How can a small protein hold on to a surface that is part exposed strand and part helix? A strand offers backbone groups that need well-aligned hydrogen-bond partners, while the helical surface mixes greasy side chains with charged and polar ones. That is the problem posed by this site on a nucleotidyl transferase of the AbiEii/AbiGii toxin family from Enterobacterales. Every structure and outcome described here comes from a model's prediction, and none from an experiment.

The target, possibly one domain of the full protein: MLTKKPAVVQAFPCVTIASTQAEKLVAMLRRTAAVSRDVERVDDTSLVRHIYDTWCIVNTGSINMLQLTAFVERAINLDIQRYGNQYPQFCNSAVTELKMGLDELKNNPLHQRRYEQFVTPMVFGKQSVSWKEAYGCFRQTALSILNALPAGRHGQT

The starting binder, a 65-residue miniprotein: MKLRAVPAELNGKEMLVAAEFEDGKLKLVIIYEDKAYFFEDGEGEEFKDADDEELKEFAKELLEQ

The site includes the target's strand from A7 to P13, a helix running through L66, A70, E73 and R74, and another helix bearing A148. The binder faces it with a four-stranded sheet and also has a helix of its own. Each trial makes substitutions in the working design, the best binder so far, and is compared with it.

## Trial 1: positions 5 and 7

Might the A5S/P7N variant be expected to bind the target more poorly? Yes, poorer binding is expected.

Both positions lie in the binder's first strand. S5 keeps alanine's backbone hydrogen bond to target A148 and adds another to that residue's backbone. N7 trades proline's packing against target E73 and P150 for a hydrogen bond to E73. Elsewhere, binder D34 and E43 gain hydrogen bonds, but binder E14 loses its salt bridge to target R74. Extra hydrogen bonds need not repay lost packing and charge pairing, though neither substitution can be blamed individually.

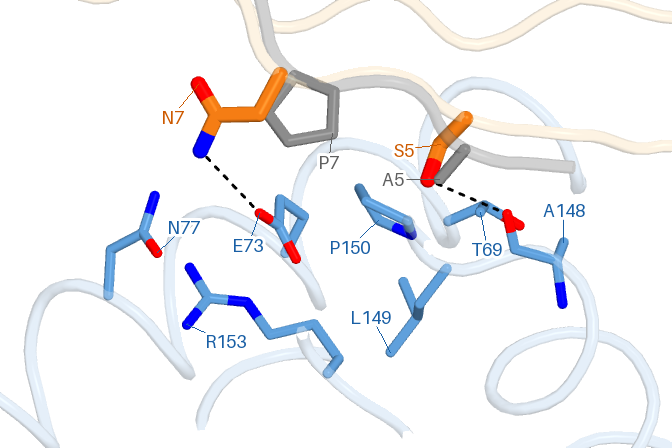
A5S/P7N near target E73, A148 and P150, with old side chains gray, new ones orange and target residues blue. Here and below, any dashes link polar atoms that lie close in one sampled model; the description keeps to bonds found in a majority of the models.

## Trial 2: positions 27, 43 and 62

Does K27Y/E43K/L62F impair binding to the target? Yes, predicted binding is severely impaired.

The variant has no reliable bound arrangement, so only the old contacts can guide us. Binder K27, in the third strand, grazes target L66, loop residue E43 grazes target K4, and helix residue L62 has no consistent partner. A new lysine might repel target K4, or the aromatic rings might crowd their surroundings, but such faint contacts leave the cause open.

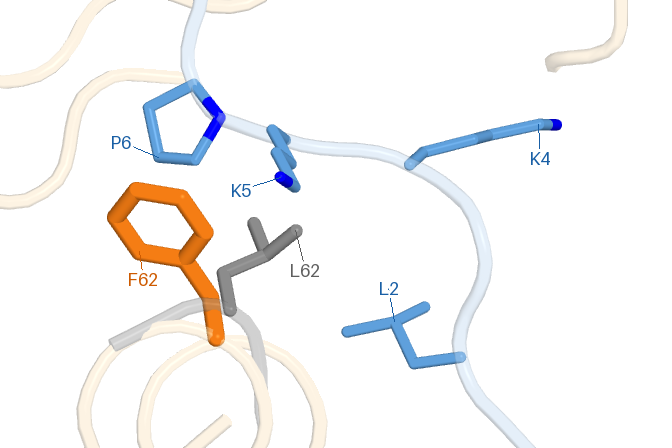
L62F, overlaid on the earlier design's pose, with target L2, K4, K5 and P6.

## Trial 3: positions 4, 7 and 14

What happens to binding when the binder carries R4Q/P7L/E14F? It probably deteriorates sharply.

Again no dependable complex emerges. Binder R4 only brushes target A148, but P7 rests on target E73 and P150, and E14, in the second strand, pairs with target R74. Phenylalanine cannot form that salt bridge, and leucine lacks proline's backbone constraint. Either could contribute.

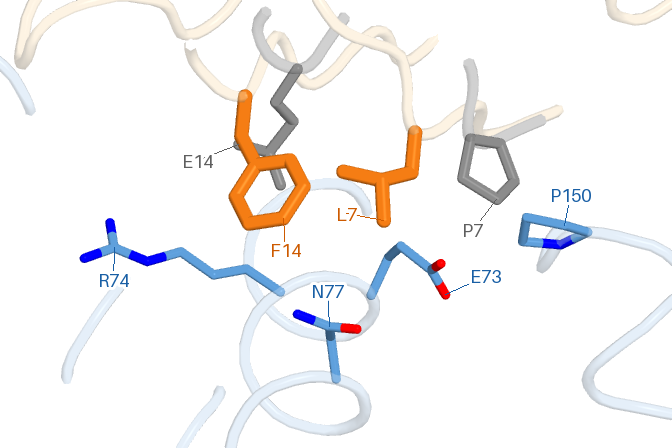
P7L and E14F beside target E73, R74, N77 and P150.

## Trial 4: positions 18 and 29

Should we expect A18F/V29W to bind more poorly? Yes, far poorer binding is predicted.

In the working design, binder A18 and V29 lie on neighboring strands and both contact target L66, with V29 also reaching Q67. The variant cannot be placed with confidence. A plausible reading is that two large rings overfill a space where small side chains let the sheet lie close to the helix.

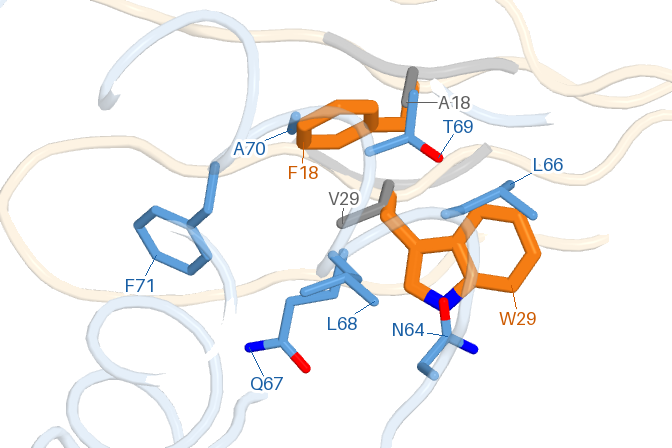
A18F/V29W, overlaid on the earlier design's pose, with target L66, Q67 and A70.

## Trial 5: positions 7 and 62

Does P7S/L62I weaken binding? No, it improves predicted binding.

Binder S7 gives up proline's contact with target P150, but it still lies against E73 and now donates a hydrogen bond to it, a natural role for a hydroxyl beside a carboxylate. In the binder's helix, I62 finds nonpolar partners in target P6 and V9, where leucine had no stable contact. Binder I31 and D34 also engage target C14, and binder K35 meets target A11, while binder E20 leaves target L66.

Asparagine at position 7 also bonded to E73 in a variant that fared worse, so that bond is no guarantee. The credit belongs to the pair, and both substitutions enter the working design.

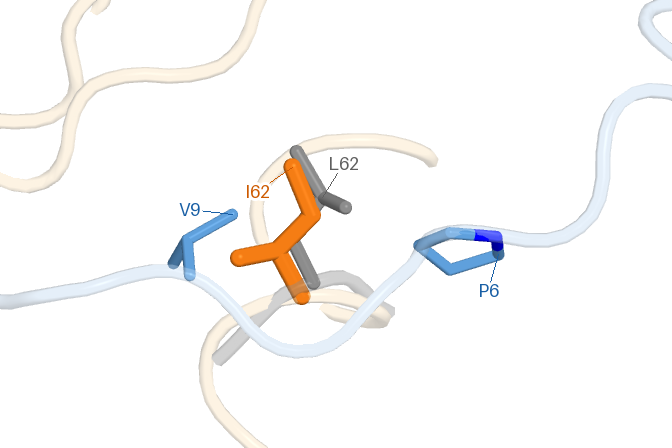
L62I with target P6 and V9, the old binder overlaid on the new pose.

## Trial 6: positions 38 and 58

How does binding respond to F38L/F58Y? It probably declines.

Binder F38, in the fourth strand, now spans target F12 and Q67, whereas leucine keeps only F12. In the binder's helix, F58 covers target L2, K4 and P6, whereas tyrosine keeps only L2. Binder I31 also loses target C14 and Q67, although binder E20 regains target L66. Thinner packing overall may explain the decline.

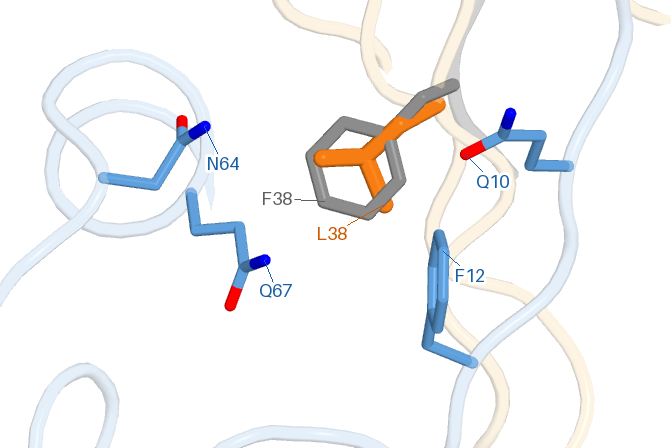
F38L among target Q10, F12, N64 and Q67.

## Trial 7: positions 5, 18 and 28

Might A5I/A18T/L28I be expected to loosen the binder's hold? Yes, much weaker binding is expected.

No trustworthy placement is found. Beforehand, binder A5 forms its backbone bond to target A148, A18 sits against target L66 and A70, and L28, in the third strand, hardly reaches L66. All three replacements branch at the first side-chain carbon, putting bulk near the backbone, which could be awkward where the proteins approach closely.

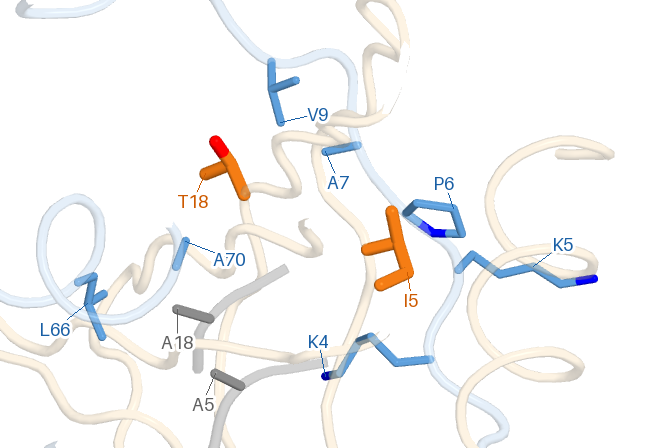
A5I and A18T, overlaid on the earlier design's pose, with target K4, P6, V9, L66 and A70.

## Trial 8: position 5

Does A5I on its own impair binding? Yes, the predicted damage is large.

This variant also lacks a credible pose, so A5I is enough to account for the previous result, and the effects of A18T and L28I remain unknown. A backbone hydrogen bond, like that between binder A5 and target A148, requires the two main chains to come close. Isoleucine may simply hold them apart.

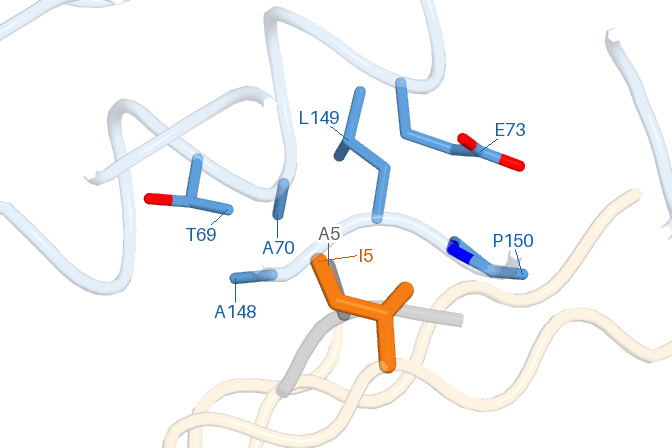
A5I near target T69, E73, A148 and P150.

## Trial 9: position 4

What happens to binding with R4K? It probably improves.

Lysine keeps the positive charge at this spot in the binder's first strand and, like arginine, makes only glancing contact with target A148. The contacts do not explain the gain. R4K joins P7S and L62I in the working design.

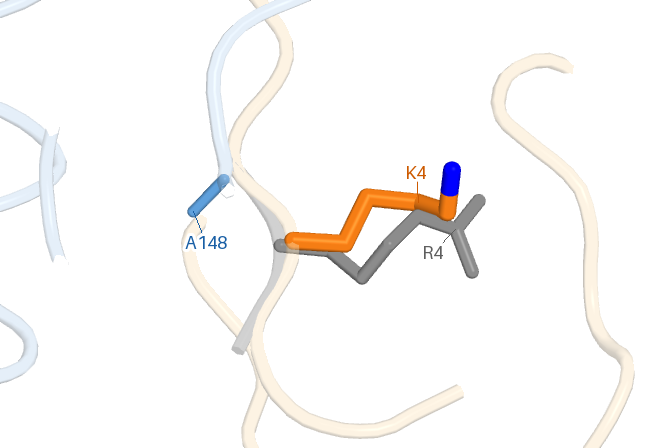
R4K beside target A148.

## Trial 10: position 14

Is the E14R variant likely to bind more poorly? Yes, it is predicted to bind far more poorly.

Binder E14 lies against target R74 and forms a salt bridge with it. Arginine does neither and merely skims target T157, while binder S7 loses its hydrogen bond to target E73. Replacing an opposite charge with a like one probably causes repulsion from R74 and unsettles the neighboring strand.

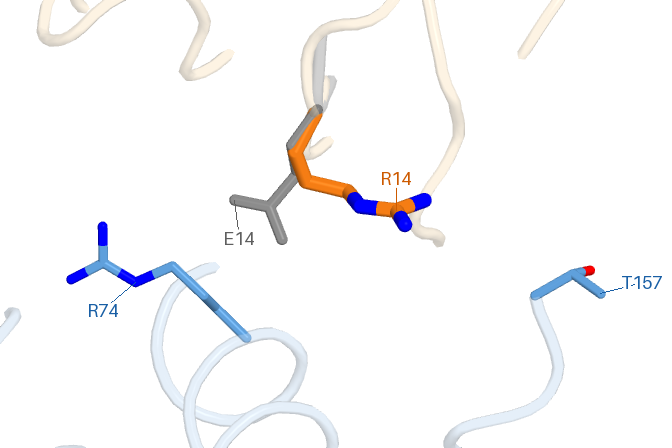
E14R with target R74 and T157.

## Trial 11: positions 16, 34 and 36

Does L16A/D34F/A36D harm binding? Yes, the model predicts a steep loss.

The variant has no convincing bound position. Binder L16, in the second strand, had covered target A70, F71 and R74, a span too wide for alanine. Binder D34, in a loop, and A36, in the fourth strand, had made backbone hydrogen bonds to target C14 and F12, respectively. Lost packing, a disturbed loop or a charge beside the F12 ring could each be responsible.

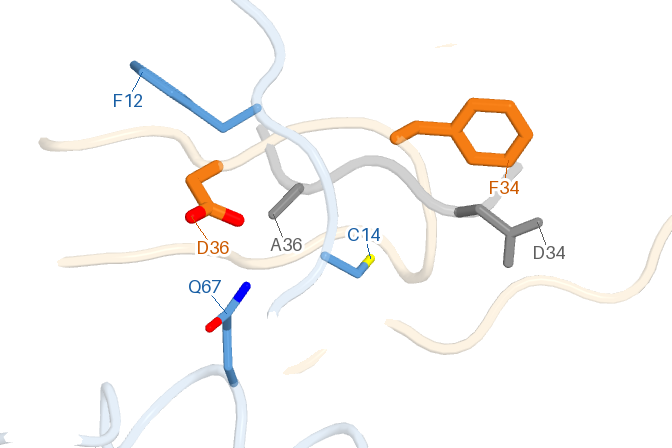
D34F and A36D, overlaid on the earlier design's pose, with target F12, C14 and Q67.

## Trial 12: position 38

What does F38Y do to binding? It probably stays level.

Binder Y38 keeps an aromatic ring against target F12 but drops phenylalanine's contact with Q67. That contact seems dispensable here, which cautions against using its loss to explain trial 6. The working design keeps F38.

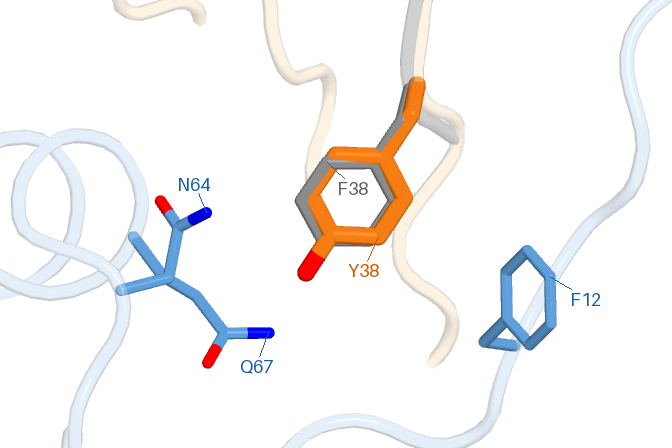
F38Y near target F12, N64 and Q67.

## Trial 13: positions 36 and 61

Might A36R/E61Q be expected to bind less well? Yes, weaker binding is expected.

Binder R36 retains alanine's backbone bond to target F12, packs against F12, C14 and Q67, and adds hydrogen bonds to Q67 and the P13 backbone. In the binder's helix, Q61 touches target P6 just as glutamate did. Binder I31 loses target C14. These richer contacts do not explain the decline, though stripping water from arginine may be costly, and both substitutions make the binder more positive.

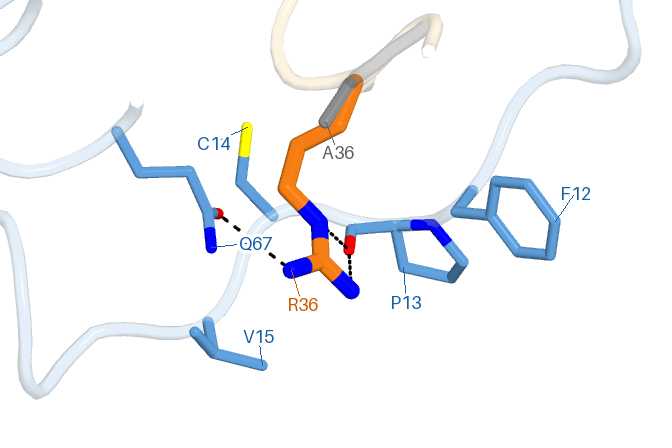
A36R among target F12, P13, C14 and Q67.

## Trial 14: positions 14 and 38

Does E14R/F38M impair binding? Yes, predicted binding falls a long way.

Binder R14 forfeits the salt bridge to target R74 and finds no lasting partner, and the bond from binder S7 to target E73 disappears again. Binder M38 exchanges packing on target F12 and Q67 for fleeting contacts with V9, Q10, N64 and Q67. Since E14R alone is so damaging, we learn only that methionine does not rescue it.

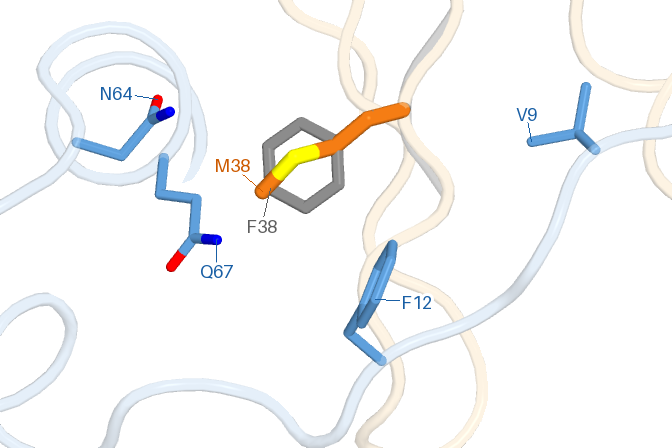
F38M near target V9, F12, N64 and Q67.

## Trial 15: positions 16, 38 and 41

What becomes of binding when the binder carries L16F/F38E/D41M? It probably improves.

Binder F16 lies along target E73, R74 and N77, where leucine covered A70, F71 and R74. Binder E38 still contacts target F12 and Q67, but adds backbone hydrogen bonds to V9 and Q10 and further bonds to Q10 and Q67. A carboxylate is well suited to accepting hydrogen bonds from glutamine amides. Farther along the fourth strand, M41 gives up aspartate's salt bridge to target K4 and packs against both K4 and P6.

Binder L3 and E20 gain contact with target L66, while binder I31 loses target C14. Binder E14 leaves target R74 for a hydrogen bond to Q81, so its salt bridge is not indispensable, and binder D34 pairs with R74 in this design. No substitution can be singled out, and all three are carried forward.

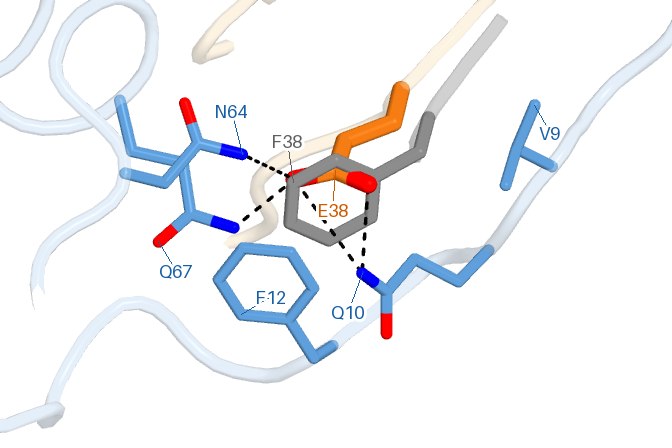
F38E with target V9, Q10, F12 and Q67.

## Trial 16: position 5

Would A5N be expected to bind more poorly? Yes, far poorer binding is expected.

With asparagine replacing the binder alanine that bonds to the backbone of target A148, the model cannot settle on a complex. Polar asparagine and nonpolar isoleucine fare alike, while the smaller serine preserved the bond, albeit in a poorer variant. Size is the likeliest constraint.

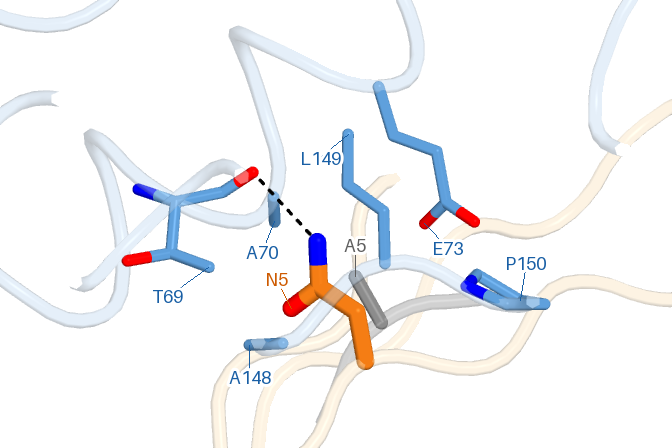
A5N near target T69, E73, A148 and P150.

## Trial 17: positions 3 and 35

Does L3M/K35M hurt binding? No, predicted binding is left about intact.

In the binder's opening loop, M3 meets the same target residues as leucine, L66, T69 and A148, a like-for-like nonpolar exchange. In the fourth strand, M35 packs against target A11, F12 and P13, where lysine only brushed F12 and C14. The added contact brings no evident net gain, and neither substitution is kept.

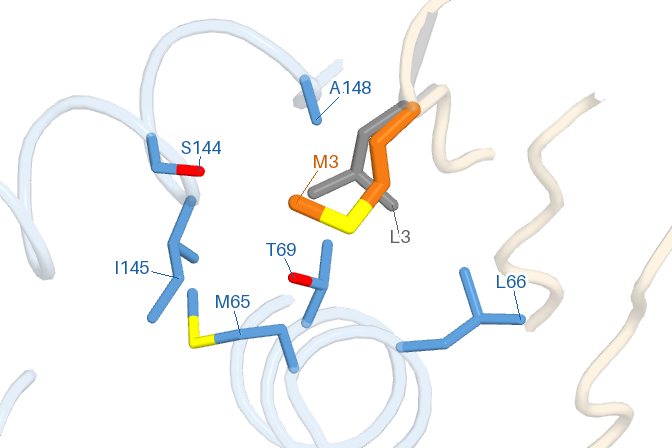
L3M among target L66, T69, S144 and A148.

## Trial 18: positions 40 and 61

What happens to binding with E40Y/E61D? It probably stays about level.

Binder Y40, in the fourth strand, retains glutamate's backbone bond to target A7 but loses its packing on V9. The shorter D61 no longer reaches target L2, and binder L3 and E20 slip off target L66. These contacts appear to matter little as long as the strand pairing survives. The working design is unchanged.

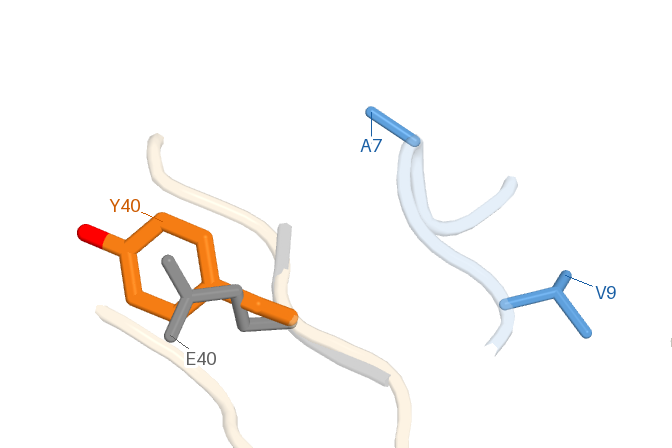
E40Y beside target A7 and V9.

## What this target wants

The best design overall comes from trial 15 and carries R4K/P7S/L16F/F38E/D41M/L62I. It is predicted to bind far better than the starting binder, with a confidently modelled interface.

Its sequence: MKLKAVSAELNGKEMFVAAEFEDGKLKLVIIYEDKAYEFEMGEGEEFKDADDEELKEFAKEILEQ

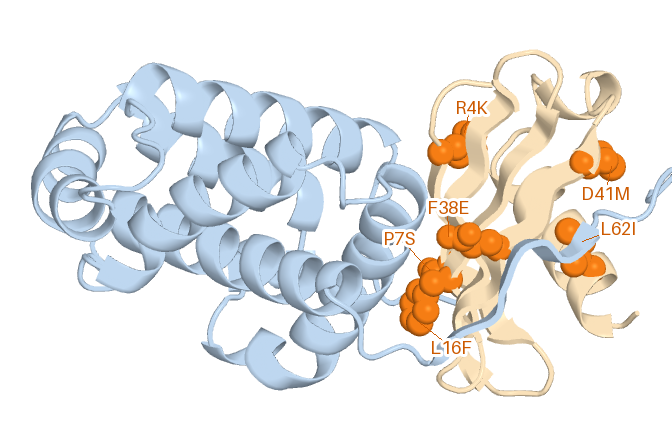
The final complex, with the target pale blue, the binder pale orange and side chains that differ from the start as orange spheres.

The predictions favor a binder that pairs backbones with the target's exposed strand, using binder positions 34, 36, 38 and 40 to meet target C14, F12, Q10, V9 and A7. Glutamate at 38 can also engage the target's glutamines, while methionine at 41 and isoleucine at 62 cover target P6. Against the target's helices, they favor alanine at binder position 5, a small hydroxyl at 7 for target E73, a large nonpolar side chain at 16, and leucine or methionine at 3. Binder positions 18 and 29 are best left compact, and 14 and 34 acidic near target R74. Several of these preferences rest on substitutions tested only in combination.

The clearest things to avoid are a bulkier side chain at binder position 5 and a positive charge at 14, with paired large rings at 18 and 29 also disfavored. Added contacts alone are a poor guide, since the predictions seem to favor them only when they suit the space and charge around them.